Mutational analysis of a nanobody designed against a Simiduia DNA binding protein

The target was the methylated-DNA-(protein)-cysteine S-methyltransferase DNA binding protein from Simiduia.

Target sequence: MKTDDFRDQVLALLHGIPAGRITSYGRLAAQAGHPGRARMVGAMMRNLPKGTRLPWHRVVAANGKPAFPQGSKAWLRQLALLEAEGLSISVAGKVTGEVWWP

Starting nanobody, numbered sequentially: QVQLQESGGGLVQAGGSLRLSCTTSGFTFSPLAISWFRQAPGEEREFVGEIYGPAGRTRYADSVKGRFTISRDNAKNTFYLQMNSLKTEDTAVYYCARESPYYGWDSDEADLDPWGQGTQVTVSS

Computed backbone of the complex, before any changes:
């Protein structure tokens, strides 16, 4: 079934994002064979179970920033996780450097 | 086993200052984030503030913003809550707790583990 195949591909790609690297919702969708389904990838990420070990924090918006409101708890959490992996973050919350995966 | 321990509580006059410590032990890596909460008798536990990541980004409850400052000293495995301009309303048991990095982006008080045992702060008029 096409939706199950896409979801499985996105979760496999998500699992494989290396520490210290980032991608975007749109890039994951494209890698999973369905460019233009970034919103669907976002929905999958929102539905990850509590306690997940999947590296949701390595997925940002195309502009290199978390998709959460600036200053929110989720925004702070995501940036802290990225910084703990050695990523550089601008004052505006943008991940900088040559860190886009793949 | 991982543990948090608060210290530095005591009696202080209104307008005074006090610094609490939250010492971490048994962790392989320094905690990603530490939250401070407080609880007065007969009240629900109230969020005070939190410090995130090695950059030390903070957020605070409106009731303490501008008066309290959270900081960390990674060399000492210790987090601090500097409380200035203390009011009688700040009287409570203060707790620190670790934010877990393994929950999704939407974590809350129930996701914090471990918690410290608490340290009493009493502000006299």
């Amino acid at each position: 079934m096409k939706t199950d195949d896409f979801r499985d591909q996105v979760l496999a790609l998500l699992h494989g994002i290396p520490a210290g690297r980032i991608t975007s919702y749109g890039r994951l969708a494209a890698q999973a064979g369905h460019p233009g389904r970034a919103r669907m990838v976002g929905a999958m990420m929102r539905n990850l179970p509590k306690g997940t070990r999947l590296p949701w924090h390595r997925v940002v918006a195309a502009n290199g920033k978390p998709a959460f409101p600036q200053g929110s708890k989720a925004w702070l959490r995501q940036l802290a996780l990225l910084e703990a992996e050695g990523l550089s973050i601008s004052v505006a919350g943008k991940v900088t450097g040559e860190v886009w995966w793949p | 086993q991982v543990q948090l321990q608060e210290s530095g509580g005591g009696l202080v006059q209104a307008g005074g200052s006090l610094r609490l410590s939250c010492t971490t032990s048994g962790f392989t890596f320094s905690p990603l984030a530490i939250s401070w909460f407080r609880q007065a008798p007969g009240e629900e536990r109230e969020f005070v503030g939190e410090i995130y990541g090695p950059a030390g980004r903070t957020r605070y409850a409106d009731s303490v913003k501008g008066r309290f400052t959270i900081s960390r000293d990674n060399a000492k495995n210790t987090f601090y809550l500097q409380m200035n301009s203390l009011k009688t309303e700040d009287t409570a048991v203060y707790y620190c707790a670790r934010e877990s990095p393994y929950y999704g982006w939407d974590s809350d008080e129930a996701d914090l583990d471990p918690w410290g045992q608490g340290t009493q702060v009493t502000v006299s008029s």

All structures and effects on binding were computed rather than measured, and are at best plausible estimates.

The first variant combined Glu99Tyr and Ser107Glu in the nanobody's CDR3. Glu99 had formed salt bridges with target Lys73 and Arg77, and Ser107 had rested against that arginine. For target binding, the pair was predicted to be detrimental. No reliable binding geometry emerged, possibly because tyrosine could not replace the charge pairing of Glu99. The starting design remained the baseline.

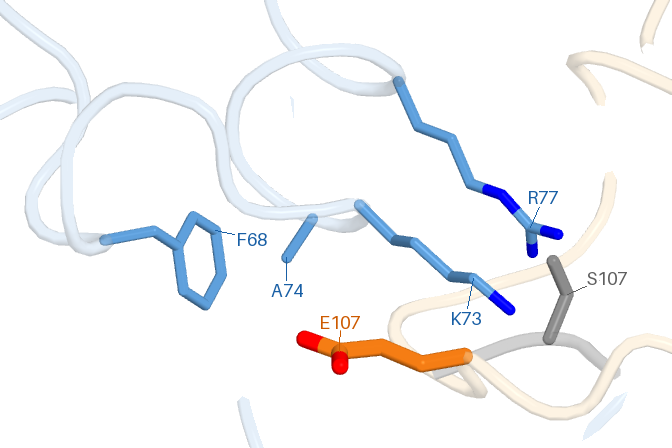
Ser107Glu near target Phe68, Lys73 and Arg77, with the old side chain gray, the new one orange and target residues blue. In every panel, a dashed line is a polar contact in that particular model; the text counts only contacts that most of the models share.

Arg57Gln in CDR2 was paired with Asp111Glu in CDR3. Arg57 had lain across target Trp75, Leu76 and Leu79 and formed a salt bridge with Glu83, while Asp111 had paired with target Lys50. Introduced into the baseline, the mutations were a predicted setback. The complex was uncertain, but the shorter, uncharged glutamine would presumably have sacrificed the salt bridge and some packing.

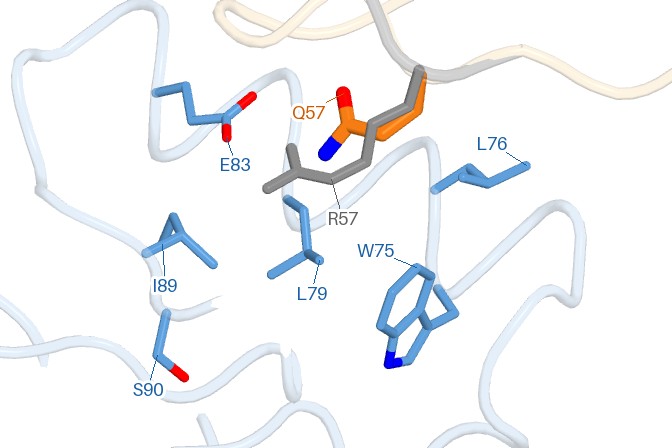
Arg57Gln superimposed on the baseline pose, near target Trp75, Leu76, Leu79 and Glu83.

Pro101Phe and Leu112Tyr altered two CDR3 residues, of which the proline had grazed target Arg77 and Leu81 and the leucine had lacked a consistent partner. This variant was predicted to bind more strongly and became the baseline. Phe101 only brushed target Arg77, as Tyr112 did target Lys73. However, binder Asp106 gained contact with target Phe68, and binder Ser107 and Glu109 replaced Ser100 in backbone hydrogen bonding to target Arg77. The benefit may therefore have come from repositioning the loop.

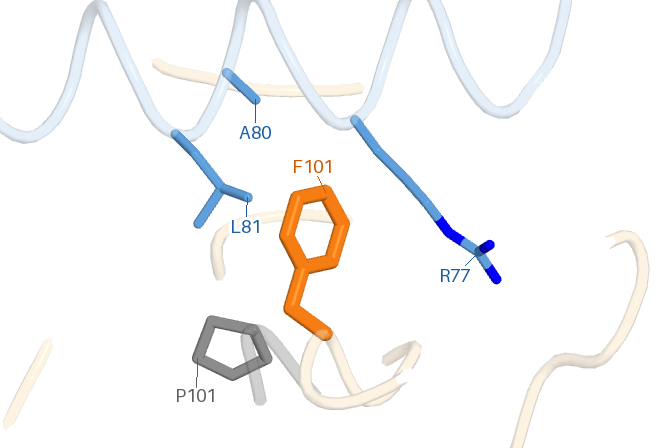
Pro101Phe beside target Arg77, Ala80 and Leu81.

Asp106Ile was combined with the reversion Tyr112Leu. Asp106 had leaned on target Phe68, and Tyr112 had lightly touched target Lys73. In a word, predicted binding was worse. The nanobody could not be placed reliably, so either burdening the loop with a hydrophobic isoleucine or removing the tyrosine could have been responsible.

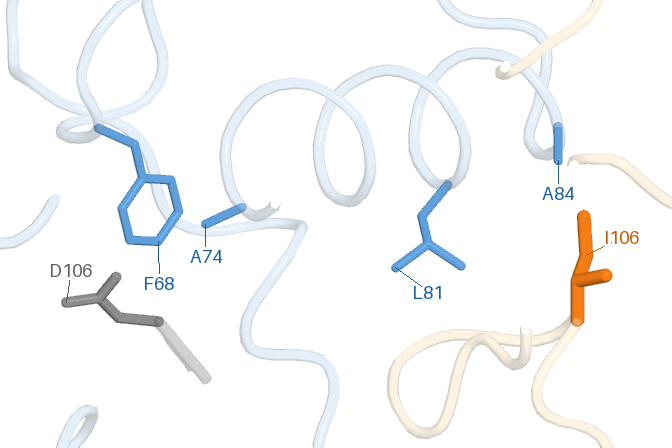
Asp106Ile superimposed on the baseline pose, with target Phe68 and Ala74.

Tyr52Trp in CDR2 was tested with Tyr102Leu in CDR3. Tyr52 had hydrogen bonded to target Lys73 and covered the target's helical residues Leu76, Arg77 and Ala80, while Tyr102 had shared a main-chain hydrogen bond with target Gly51. With these mutations, binding was expected to be compromised. Trp52 kept the packing but lost the hydrogen bond, a plausible source of the penalty. Leu102 retained its main-chain bond and added contact with target Lys50.

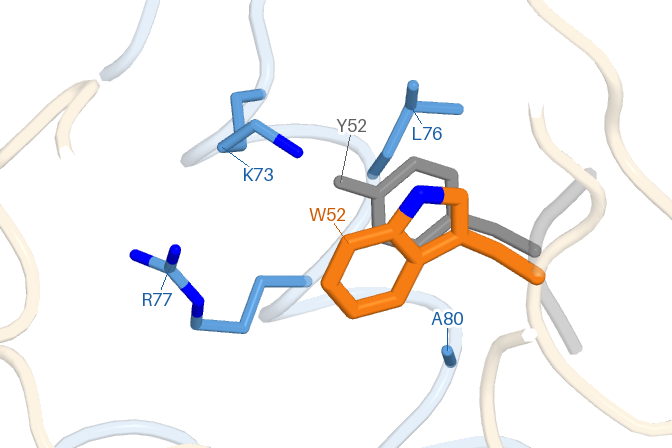
Tyr52Trp beside target Lys73, Leu76, Arg77 and Ala80.

Tyr52Lys and Ala55Phe replaced the same helix-facing tyrosine and a CDR2 alanine at the edge of target Glu83. As far as modelled binding went, they were strongly detrimental. No dependable complex was obtained. Lysine may have been repelled by target Lys73 and Arg77, and phenylalanine may have been too bulky and nonpolar beside a carboxylate.

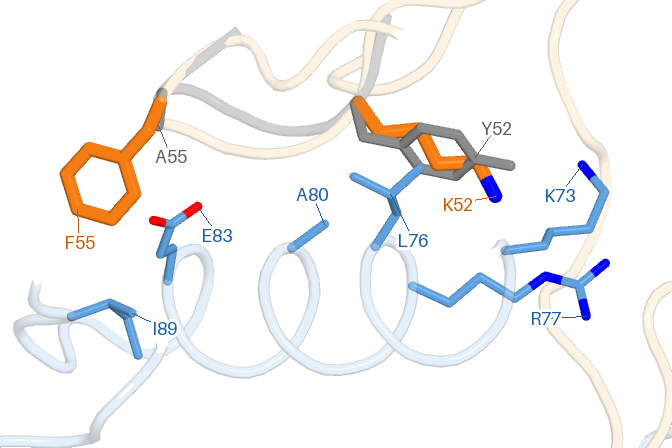
Tyr52Lys and Ala55Phe superimposed on the baseline pose, near target Lys73, Arg77 and Glu83.

Arg57Ile was combined with Trp105Tyr in CDR3. Arg57 had bridged to target Glu83, while Trp105 had hydrogen bonded to target Tyr25 and nestled among target Tyr25, Met45, Arg46, Trp56 and Phe68. In this binder, the pair was a large predicted setback. Its placement was unresolved, perhaps because smaller side chains weakened two separate anchors at once.

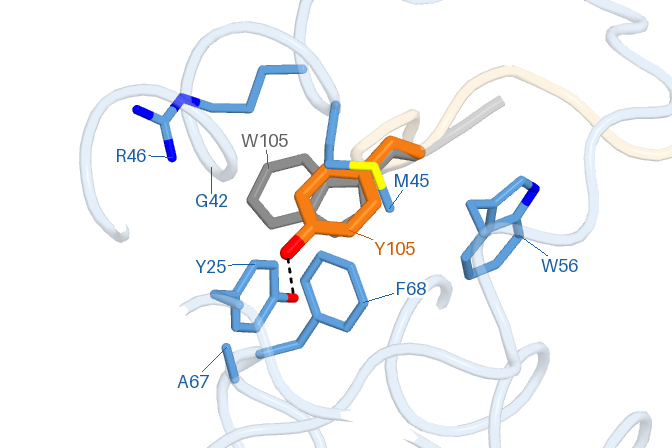
Trp105Tyr among target Tyr25, Met45, Arg46, Trp56 and Phe68.

Tyr52Trp, Tyr102Phe and Glu109Asp changed residues that had hydrogen bonded to target Lys73, Gly51 and Arg77, respectively, the latter two through the backbone. The variant was predicted to bind much less strongly and had no well-defined orientation. Loss of the Tyr52 hydroxyl may have contributed, but the contacts did not explain so large an effect from conservative mutations.

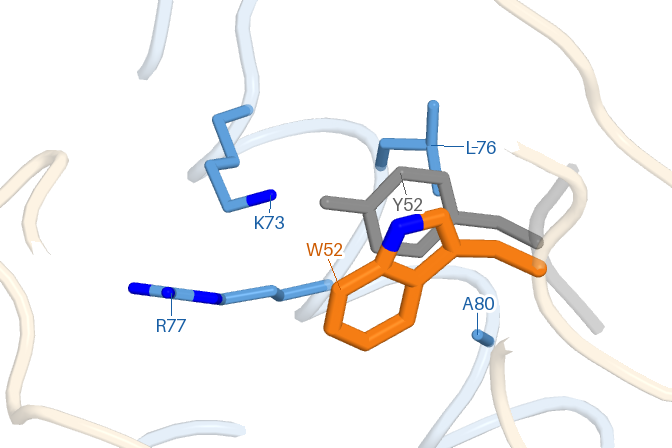
Tyr52Trp with target Lys73, Leu76, Arg77 and Ala80.

Tyr102Lys and Tyr112Gly replaced CDR3 residues that had bonded to target Gly51 through the main chain and skimmed target Lys73, respectively. Put briefly, predicted binding was worse. Lys102 lost the main-chain bond, and Gly112 made no lasting contact. Binder Tyr52, Tyr103 and Asp106 also lost interactions, suggesting a wider loosening to which flexible glycine may have contributed.

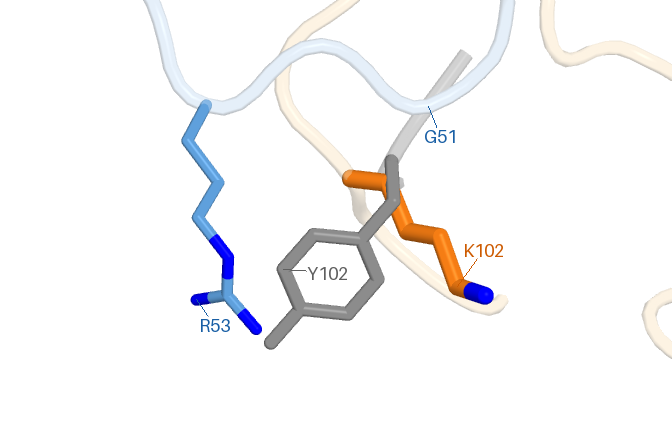
Tyr102Lys near target Gly51 and Arg53.

Tyr52Asp and Tyr102Gln exchanged the tyrosines that had met the target helix around Leu76 and the target loop at Gly51. With these mutations, binding was expected to be greatly impaired. No trustworthy arrangement was found. Although aspartate complemented the nearby positive charges, it was probably too short and polar to replace the packing of a ring.

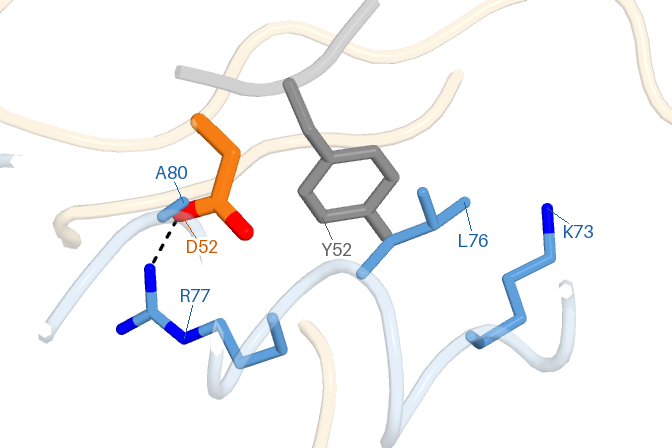
Tyr52Asp beside target Lys73, Leu76, Arg77 and Ala80.

Tyr52Phe and Trp105Thr altered the tyrosine bonded to target Lys73 and the tryptophan lying against target Arg46, Trp56 and Phe68. For predicted binding, the combination was strongly detrimental. The binding mode was indeterminate. Phenylalanine lacked the hydroxyl, and threonine presumably covered little of the surface that the indole had occupied.

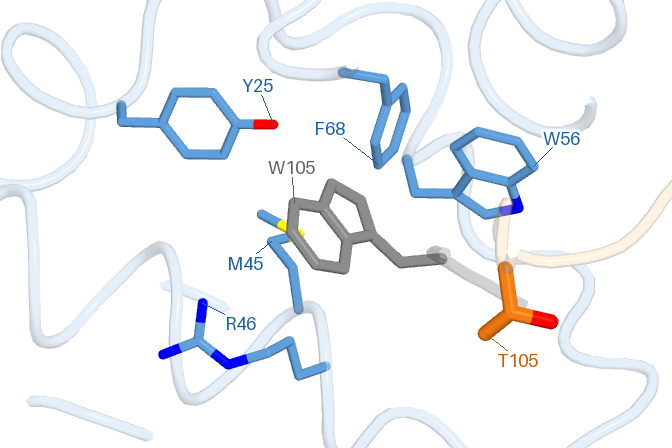
Trp105Thr superimposed on the baseline pose, among target Tyr25, Arg46, Trp56 and Phe68.

Leu32Pro in CDR1 accompanied Arg57Tyr and Glu109Asp. The original residues had contacted target Ala80 and Leu81, paired with target Glu83, and made a backbone bond to target Arg77, respectively. Together, the mutations were a major predicted setback, leaving no credible complex. Proline may have distorted CDR1, and tyrosine could not preserve the salt bridge.

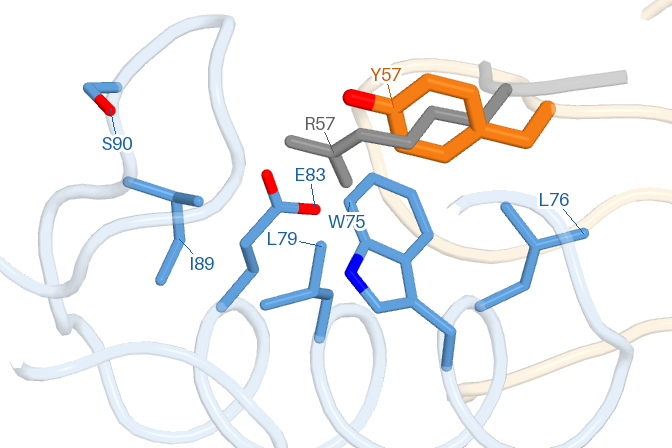
Arg57Tyr near target Trp75, Leu76, Leu79 and Glu83.

Tyr103Leu and Asp106Ser replaced CDR3 residues that had rested on target Lys50 and Phe68. This variant was predicted to bind less strongly. Leu103 instead contacted target Leu81 and made a backbone hydrogen bond to target Trp56, while Ser106 scarcely reached target Arg46 and Phe68. The loop had apparently settled into a less favorable position.

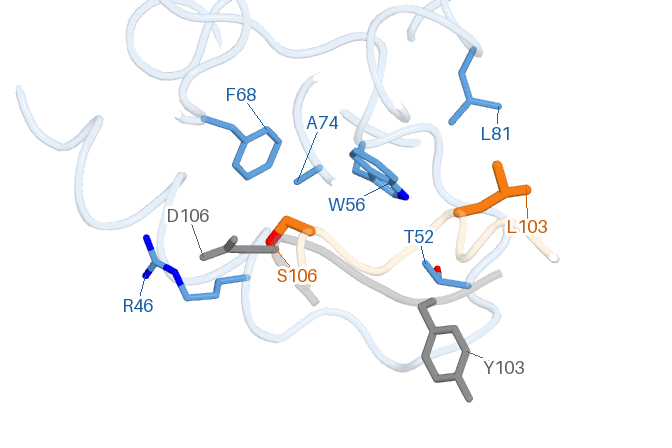
Tyr103Leu and Asp106Ser near target Trp56, Phe68 and Leu81, with the old binder superimposed on the new pose.

Ala55Ser was paired with Glu99Asp. Ala55 had only approached target Glu83, whereas Glu99 had bridged target Lys73 and Arg77. In short, predicted binding was far better, and the variant became the baseline. Ser55 hydrogen bonded to target Glu83, and Asp99 packed and paired with target Arg77 alone. Binder Leu32 also reached target Ala84, although binder Tyr52 lost its hydrogen bond. The added hydroxyl and shorter acid may have improved seating on the helix, but their contributions were not separated.

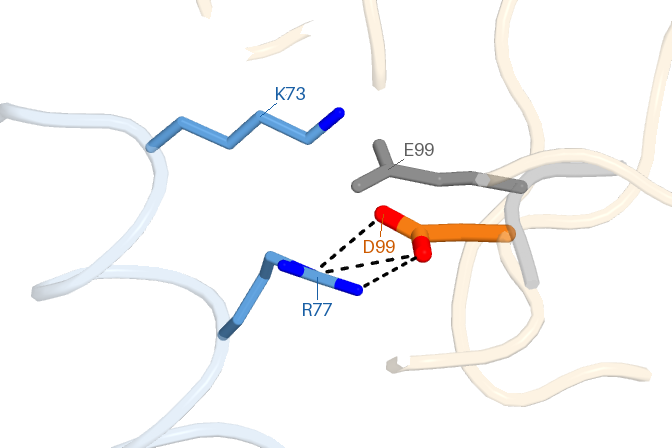
Glu99Asp beside target Lys73 and Arg77.

Tyr52Phe and Phe101Arg changed two rings, the first lying on target Leu76 and Arg77 and the second now on target Arg77, Ala80 and Leu81. With these mutations, binding was expected to be severely compromised. Phe52 stayed against the helix, but Arg101 merely grazed target Lys50 and Arg77, and binder Leu32 withdrew from target Ala84. A cation probably suited this hydrophobic patch with basic neighbors poorly.

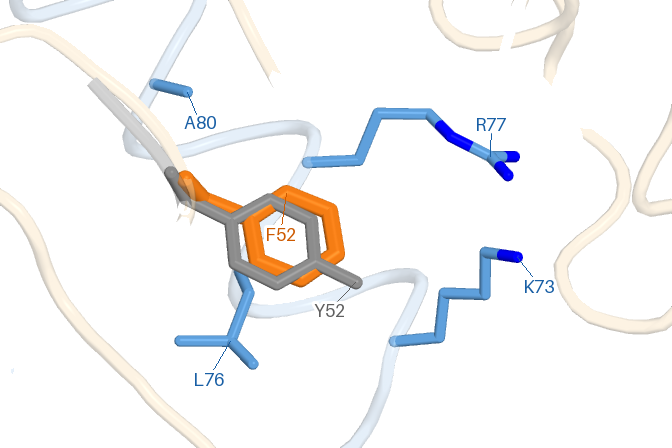
Tyr52Phe beside target Lys73, Leu76, Arg77 and Ala80.

Thr58Tyr in CDR2 was combined with Tyr112Glu. Thr58 had marginally touched target Leu76, and Tyr112 now hydrogen bonded to target Lys73. For target binding, the pair was predicted to be highly detrimental, and no firm geometry resulted. Glutamate could in principle have paired with the lysine, so the cause was unclear; added bulk at position 58 and the missing ring at 112 were both candidates.

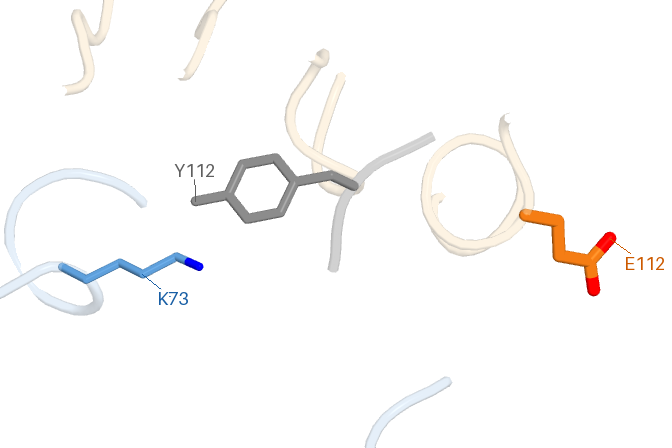
Tyr112Glu superimposed on the baseline pose, near target Lys73.

Ser100Thr, Tyr102Leu and Gly104Ser were introduced together in CDR3. Ser100 and Gly104 had brushed target Arg77, while Tyr102 had made a backbone hydrogen bond to it and leaned on target Lys50. In this binder, the set was a predicted improvement and became the baseline. Thr100 remained peripheral, Leu102 kept the backbone bond, and Ser104 took over contact with target Lys50. That handover may have made the ring at position 102 dispensable, although no single mutation could be credited.

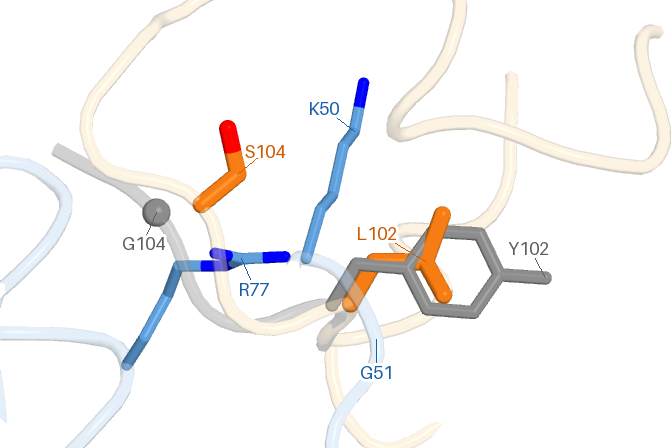
Tyr102Leu and Gly104Ser near target Lys50, Gly51 and Arg77.

Ser55Arg, Arg57Pro and Thr58Asn altered CDR2, where Ser55 and Arg57 had both engaged target Glu83 and Thr58 had skirted target Leu76. The variant was predicted to bind much less strongly and could not be positioned with confidence. The relocated arginine apparently did not compensate for Arg57, and proline may have strained the backbone.

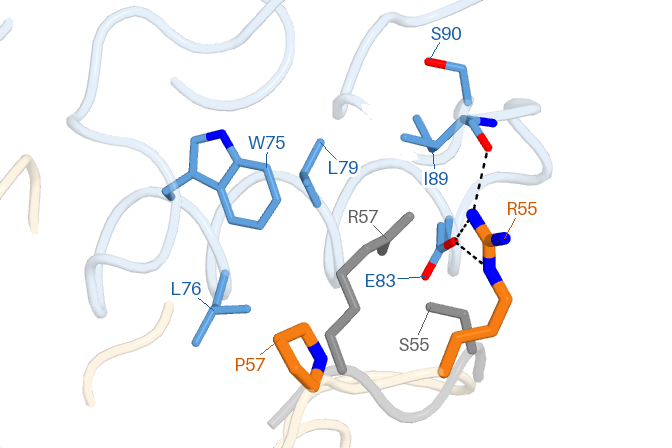
Arg57Pro and Ser55Arg superimposed on the baseline pose, near target Trp75, Leu76, Leu79 and Glu83.

The best design carried Ala55Ser, Glu99Asp, Ser100Thr, Pro101Phe, Tyr102Leu, Gly104Ser and Leu112Tyr, and its predicted binding was far better than that of the starting nanobody.

Final sequence: QVQLQESGGGLVQAGGSLRLSCTTSGFTFSPLAISWFRQAPGEEREFVGEIYGPSGRTRYADSVKGRFTISRDNAKNTFYLQMNSLKTEDTAVYYCARDTFLYSWDSDEADYDPWGQGTQVTVSS

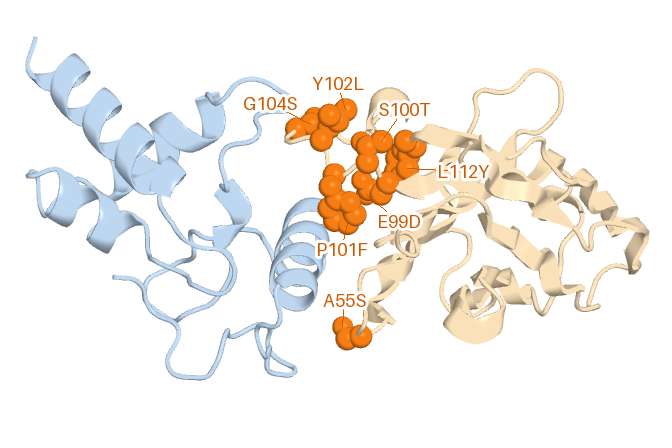
The final complex, with the target pale blue, the binder pale orange and side chains differing from the start as orange spheres.

Overall, the predictions favored hydrophobic coverage of the target helix from Lys73 to Ala84, with polar partners for its charges. Binder Leu32, Tyr52 and Phe101 supplied packing, as did the long side chain of Arg57, which joined the small hydroxyl of Ser55 in engaging target Glu83. A short acid at binder position 99 paired with target Arg77, and binder Asp111 and Tyr112 held target Lys73. Beyond the helix, large aromatics were favored: binder Tyr103 lay against target Leu48, Thr52 and Trp56, and binder Trp105 against target Arg46 and Phe68. Binder position 102 contributed through its backbone and accepted leucine. Although mutations were always tested in combination, the predictions argued against replacing binder Tyr52, Arg57 or Trp105, placing a positive charge at 101, removing the tyrosine at 112, or introducing proline at contact positions.